# Side-chain substitutions in a minibinder against an ATP-binding cassette protein

The target is an ATP-binding cassette domain-containing protein from Pseudomonadota: MLFDIDIRKQLPAFKLDIRLHSDAKKLVLIGASGSGKSLTLRLIAGLLKPDSGHIRINGQTWFDHPNHLPAAQRKAGLMFQDYALFPHLTVAQNIAFGLHHSWLNPPKRPSENVRYWLNLMQLTPFADCYPHQISGGQKQRTALARTLATQPQLLLLDEPFSALDTELRRHTRQELLQLQQANGIPMILITHDPADTEIADEVWRMENGRLSPSKA

The starting design is a 92-residue minibinder: SEAEEALREGKLAARAFEQLVRNARSIVSDVGDNEAERREVAREFVQFYPDEIMDLLELIARGGGVELNLSPDERELARLMVELAREEARKR

Modelled complex:
Amino acid sequence: MLFDIDIRKQLPAFKLDIRLHSDAKKLVLIGASGSGKSLTLRLIAGLLKPDSGHIRINGQTWFDHPNHLPAAQRKAGLMFQDYALFPHLTVAQNIAFGLHHSWLNPPKRPSENVRYWLNLMQLTPFADCYPHQISGGQKQRTALARTLATQPQLLLLDEPFSALDTELRRHTRQELLQLQQANGIPMILITHDPADTEIADEVWRMENGRLSPSKA
Amino acid sequence: SEAEEALREGKLAARAFEQLVRNARSIVSDVGDNEAERREVAREFVQFYPDEIMDLLELIARGGGVELNLSPDERELARLMVELAREEARKR
């Protein structure tokens, strides 16, 4: 089973009781602000520990007392809604950062791997631009490319299209779908926009700390 | 000049570091006042970014004491994050 998640977490504001069992590769989570969607991604990524239960991804145990795989070892690509680009790095350098963890000697020329992501995200003409020189949509595509360049086992995307207007949102959504299909990386995507559910294999609804299947 | 360029880069690095602190704070705030759990969350977060944090701090230092725009709570978390990042970088 690709997603085998059964966890509980008591927080000061409310209680999470998450049960997610699916073989689908593209999950979209919908629900009201404050319902627990972002917290659910943080629990799966390992940035928070559940109180009880288990997390198994593609047969691998990420959490099940006493087993707690540290977040850094899960190889999850987590993109926060407000995750910022590094403003002193170009678009190409921001993408390369996921592959090469040094700012003191940034590559002057994009590697073959970085050129691959630039092309797929339609960022090649902007490779030498800094974040302040590109649009909000180009910034989000750069952040997504940086996340994907780490070659994650699972994508955890929190409102990845929120800064995009309707036309660019549709285009970027199709680019993400193409990338996911080409790389086969399972993903969980949080959104408030019903149009984003069109890329989903399954839609799940978050309500008062509980997650349940929704009709697609 | 070189000094002006180092200051500009330091200011940009300071803004990036501040954003990392705020991202970590958003996660840490979810666990309430439990100091042990807050430290554990900070450690898990920092383990994604130990080299990034160290490189940002180097650029800030090169800028000649660029000020960080952080609240007192954020400054306390930032100090913890730097401590944990140094530990992680030494292990790697």

Two binder helices meet the site. Binder Ile27, Phe45 and Phe48 cover a nonpolar patch formed by target Leu47, Ala71 and Phe80, while binder Asp30 and Glu37 form salt bridges with target Arg42 and Lys9. The site extends to target His88, Phe97 and Trp103.

All structures and effects on binding described here are computed predictions, not measurements. Each mutant is built on and compared with the reference, the best design up to that point.

## Asp55His

Asp55His, in the binder's second helix, is expected to enhance affinity. Aspartate lies against target Trp103 and hydrogen-bonds to its backbone. Histidine keeps both interactions, adds contacts with target Phe86, His88, Phe97 and Asn105, and hydrogen-bonds to His88 and Asn105. A ring with polar nitrogens probably suits this mixture of aromatic surfaces and hydrogen-bonding groups. The mutant becomes the reference.

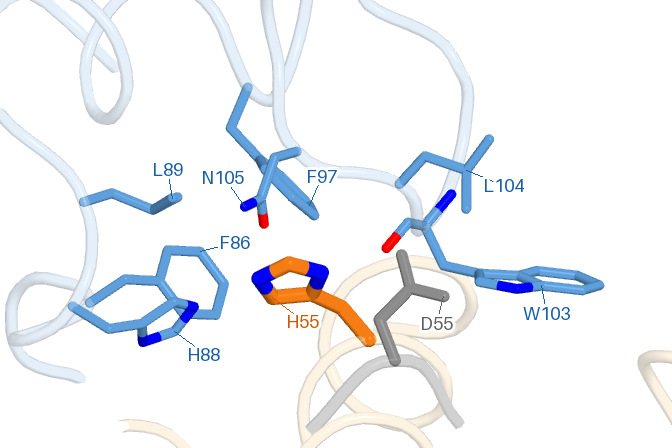
Asp55His, with the old side chain gray, the new one orange, and target residues including His88, Phe97 and Trp103 blue. These views use one predicted model apiece and draw its polar contacts as dashes; the text counts only contacts that most of the models share.

## Leu20Tyr and Glu58Phe

Together, Leu20Tyr and Glu58Phe are expected to enhance affinity greatly. Neither old side chain has a steady target contact in the reference. Tyr20, on the first helix, now meets target Phe86, and Phe58, on the second, meets target Leu104. Both rings plausibly bury more nonpolar surface, although the gain cannot be divided between them. Both are carried forward.

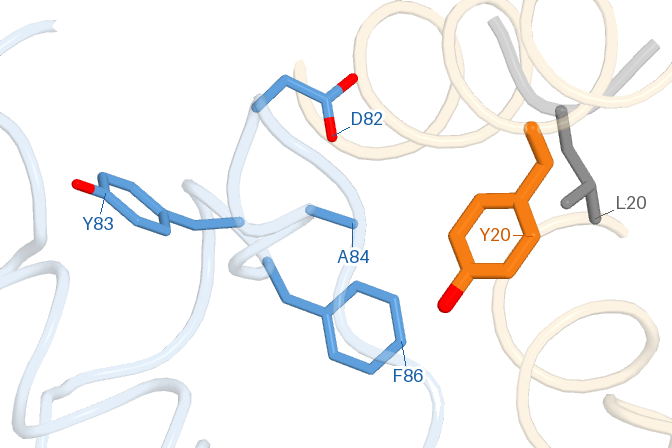
Leu20Tyr beside target Asp82, Tyr83, Ala84 and Phe86.

## Glu44Gln

Predicted affinity is essentially unchanged by Glu44Gln. Either side chain reaches from the second helix to target Leu47, but the amide trades a hydrogen bond with target His68 for one with the backbone of target Ala71. The negative charge appears dispensable here. The reference keeps Glu44.

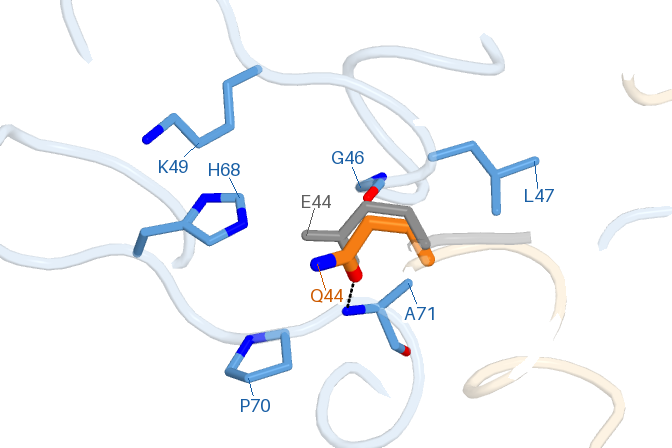
Glu44Gln with target Leu47, His68 and Ala71.

## Leu56Asp

Leu56Asp is expected to reduce affinity sharply. Both residues touch target Phe86 from the second helix, but a carboxylate is costly to strip of water, and a phenyl ring probably offers little in return. Binder Phe58 also loses target Leu104, and binder Glu9 loses its hydrogen bond to target Asn105. Leu56 stays.

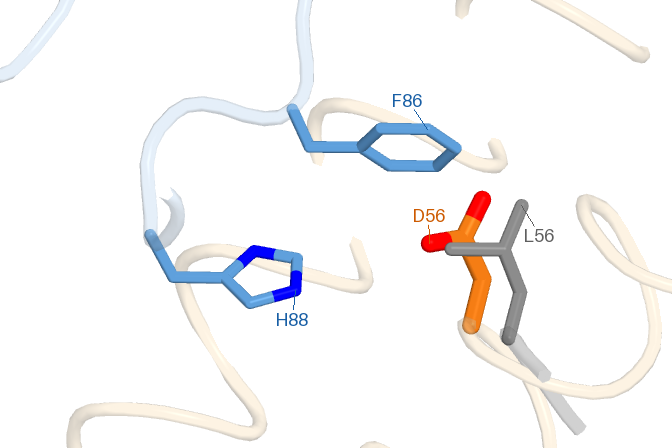
Leu56Asp beside target Phe86 and His88.

## Leu12Phe

A large reduction in affinity is expected from Leu12Phe, in the first helix. Phenylalanine contacts target Pro87 and His88 just as leucine does, so the immediate partners do not explain the result. The larger, stiffer ring may shift the binder, consistent with the loss of the salt bridge from binder Asp30 to target Arg42. Leucine is retained.

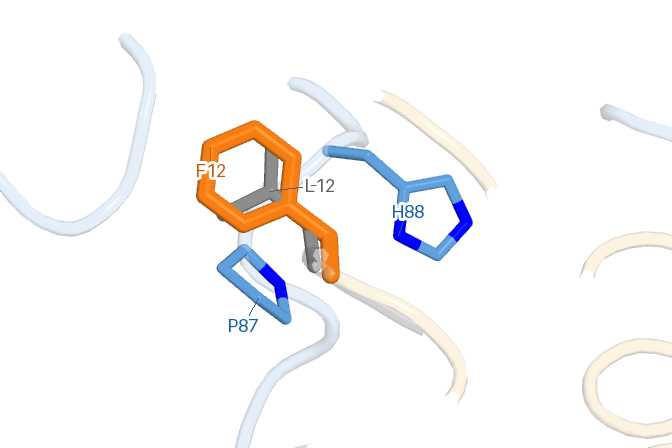
Leu12Phe next to target Pro87 and His88.

## Asn23Arg and Ser26Glu

The first-helix pair Asn23Arg and Ser26Glu is expected to leave affinity about the same. Arg23 preserves asparagine's contact with target Phe80 and adds a salt bridge to target Asp82. Glu26 replaces serine's hydrogen bond to target Arg42 with another salt bridge. Binder Gln19, however, loses its hold on Asp82, so the ion pairs may merely replace polar interactions of similar value. Neither substitution is kept.

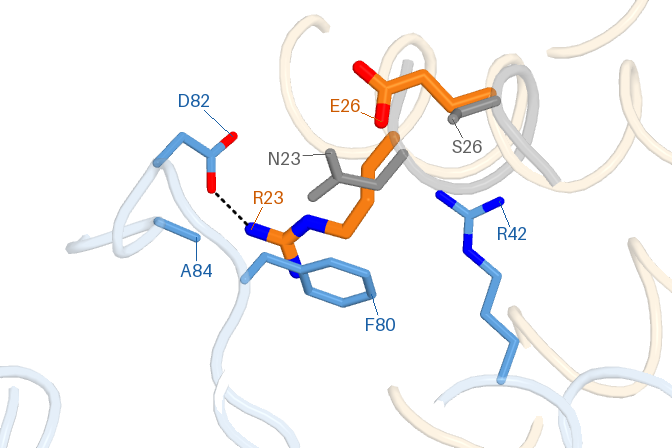
Asn23Arg and Ser26Glu with target Arg42, Phe80 and Asp82.

## Val41Asp

Val41Asp, in the second helix, is expected to reduce affinity greatly. Valine only grazes target Leu47, and aspartate only grazes target Leu47 and Leu48. Even so, a charge beside these leucines is probably unfavorable. Binder Asp30 also disengages from target Leu39 and Arg42, suggesting that the disturbance spreads. Val41 remains.

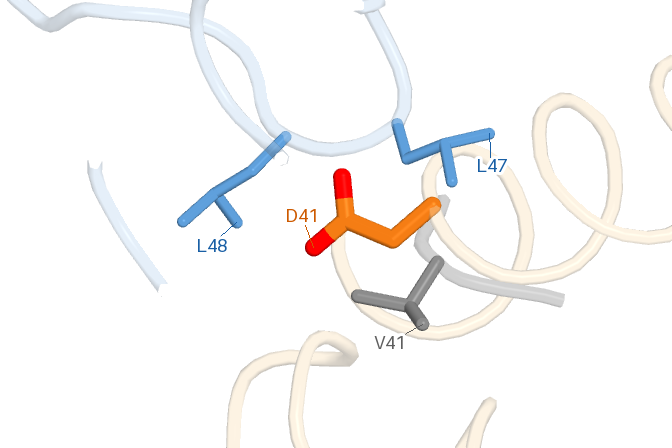
Val41Asp near target Leu47 and Leu48.

## Asp51Leu

No appreciable change in affinity is expected from Asp51Leu. Aspartate, on the second helix, contacts target Phe97, while leucine also reaches target His101, Ser102 and Trp103. Meanwhile binder Phe58 exchanges target Leu104 for Trp103, which binder Ala89 no longer touches. The rearrangement may offset the added contacts, and the reference stands.

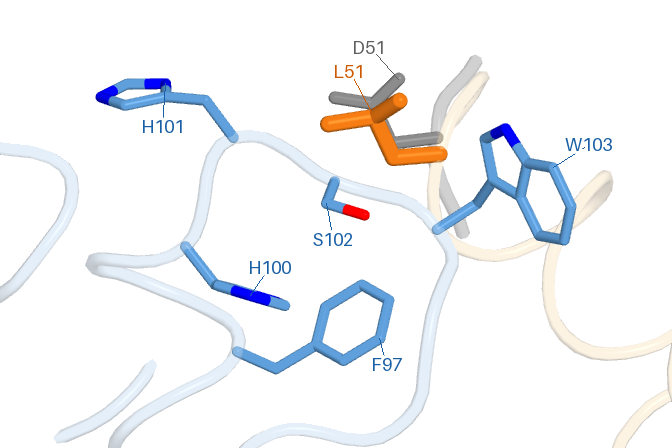
Asp51Leu with target Phe97, His101, Ser102 and Trp103.

## Tyr20Asn

Tyr20Asn is expected to reduce affinity substantially. Tyrosine rests against target Phe86, whereas the shorter, polar asparagine finds no lasting partner. This single substitution suggests that the ring contributes in its own right, though it leaves open how much binder Phe58 adds. Tyr20 is retained.

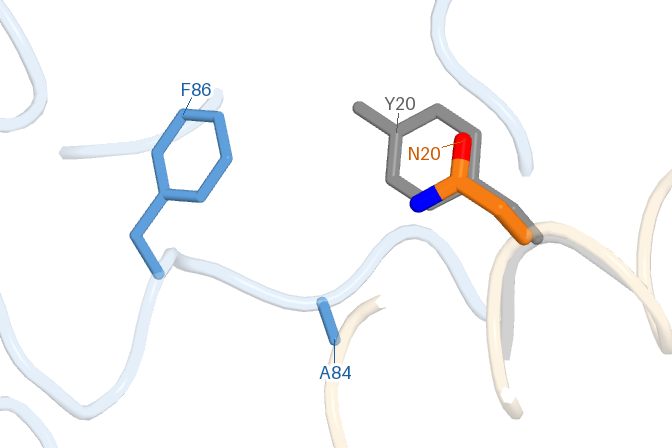
Tyr20Asn beside target Ala84 and Phe86.

## Glu37Arg and Phe48Asp

Combining Glu37Arg and Phe48Asp in the second helix is expected to reduce affinity severely. In the reference, Glu37 lightly brushes target Lys9, and Phe48 sits against target Leu47, Ala71 and Leu78. The mutant cannot be placed reliably on the target, so its contacts are unknown. Repulsion near the lysine and a charge on the nonpolar patch are both plausible causes. Neither substitution is adopted.

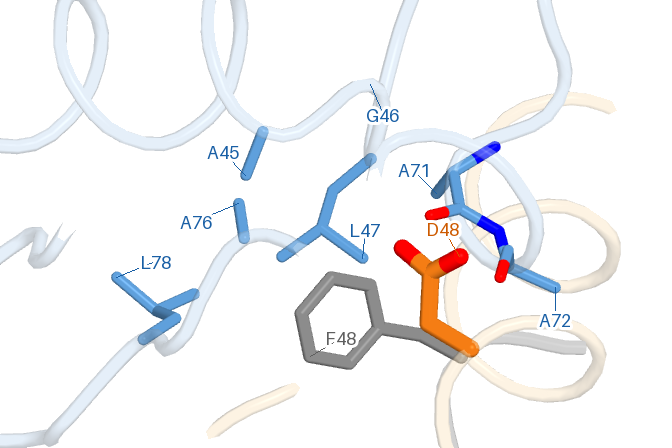
Phe48Asp, with the mutant laid onto the reference's pose, near target Leu47, Ala71 and Leu78.

## Phe45Met

Phe45Met is expected to reduce affinity. From the second helix, phenylalanine spans target Leu47 and Phe80, while methionine makes only marginal contact with Leu47. Both side chains are hydrophobic, so the ring's breadth and rigidity seem to matter as well. The reference keeps Phe45.

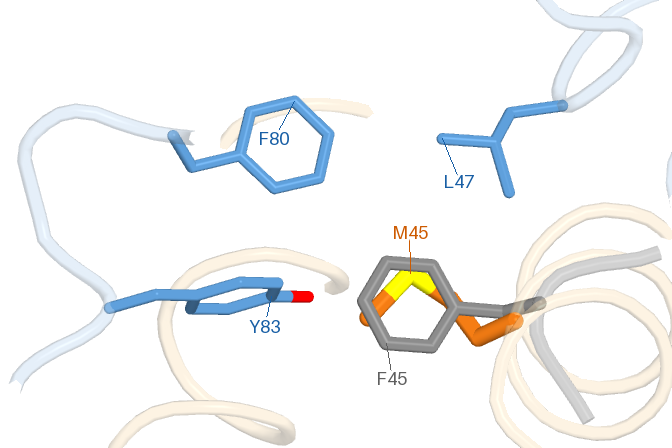
Phe45Met with target Leu47, Phe80 and Tyr83.

## Pro50Tyr

Pro50Tyr is expected to enhance affinity. Proline makes no persistent target contact, whereas tyrosine lies against target Trp103. The benefit may come from pairing two aromatic rings, or from giving the second helix the backbone amide hydrogen that proline lacks. This mutant becomes the reference.

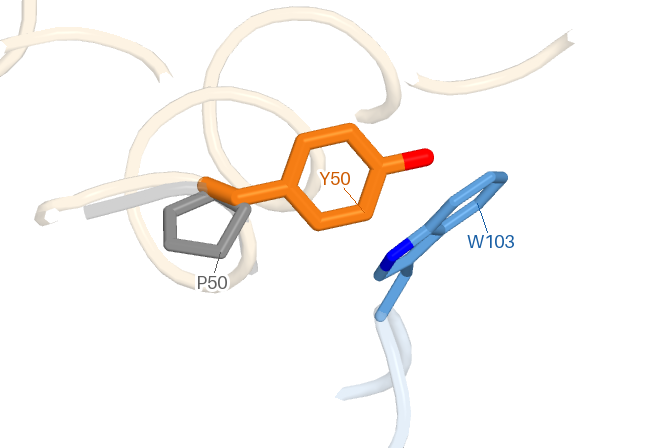
Pro50Tyr beside target Trp103.

## Ser26Thr

With Ser26Thr, predicted affinity stays roughly level. Serine hydrogen-bonds to target Arg42 through both backbone and side chain, while threonine scarcely reaches it. These bonds apparently bring little net benefit, perhaps because water can replace them, although a new salt bridge from binder Glu40 to target Lys49 could be compensating. Ser26 stays.

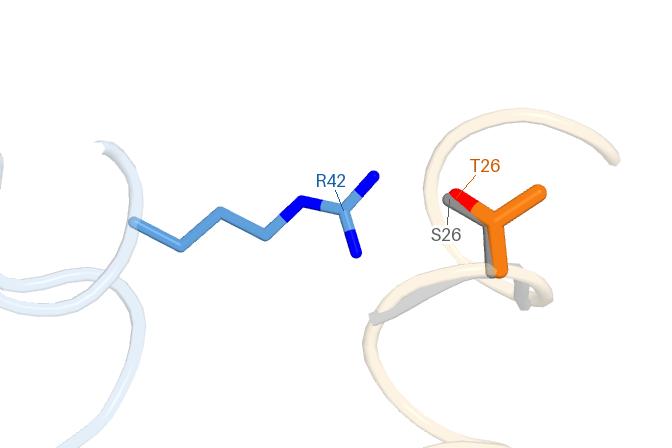
Ser26Thr next to target Arg42.

## Glu44Gln with Tyr50 present

In the reference that carries Tyr50, Glu44Gln is again expected to have little effect on affinity. Both side chains contact target Leu47 and hydrogen-bond to the backbone of target Ala71. Glutamine gives up only the bond to target His68, which therefore seems inessential. Glu44 is retained.

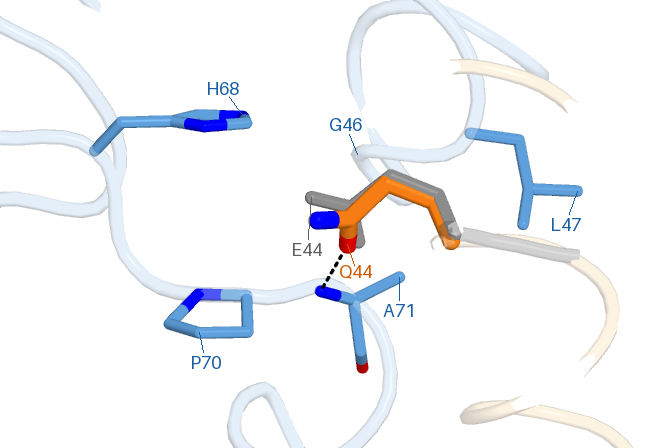
Glu44Gln among target Leu47, His68, Pro70 and Ala71.

## Phe48Asp

On its own, Phe48Asp is expected to reduce affinity. Aspartate keeps contact with target Ala71 and adds Ala72, but loses target Leu47 and Leu78, probably leaving those leucines poorly covered. The penalty is smaller than in combination with Glu37Arg, but the references differ, so the gap cannot be assigned to Arg37. Phe48 stays.

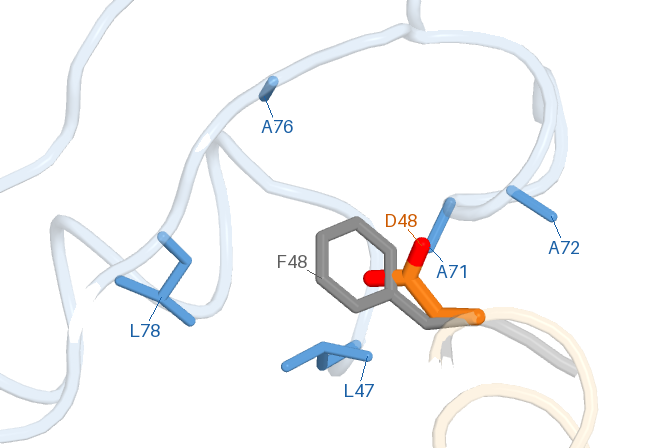
Phe48Asp with target Leu47, Ala71, Ala72 and Leu78.

## The best design

The best design carries Leu20Tyr, Pro50Tyr, Asp55His and Glu58Phe, and its predicted affinity is far higher than that of the starting design.

Its sequence is: SEAEEALREGKLAARAFEQYVRNARSIVSDVGDNEAERREVAREFVQFYYDEIMHLLFLIARGGGVELNLSPDERELARLMVELAREEARKR

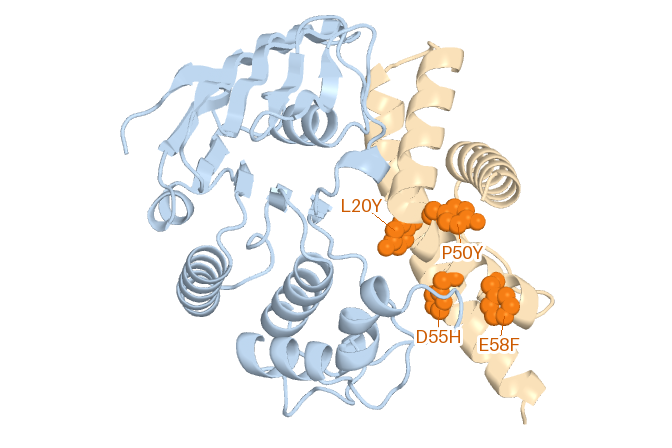
The whole final complex, with the target pale blue, the binder pale orange and the side chains that differ from the start as orange spheres.

## What this target wants from a binder

The predictions favor nonpolar cover over two regions of the target. Around target Leu47, Leu78 and Phe80, they favor phenylalanine at binder positions 45 and 48, with an uncharged valine nearby at 41. Around target Phe86, His88, Phe97 and Trp103, they favor a hydrogen-bonding histidine at binder position 55, tyrosines at 20 and 50, and leucines at 12 and 56. Binder Phe58 meets target Leu104, though its predicted benefit is seen only jointly with Tyr20.

The polar binder positions 23, 26, 44 and 51 tolerate the substitutions tried, and extra salt bridges or contacts there bring no predicted gain. The changes to avoid, by these predictions, are aspartate at 41, 48 or 56, loss of the ring at 20 or 45, and the bulkier phenylalanine at 12.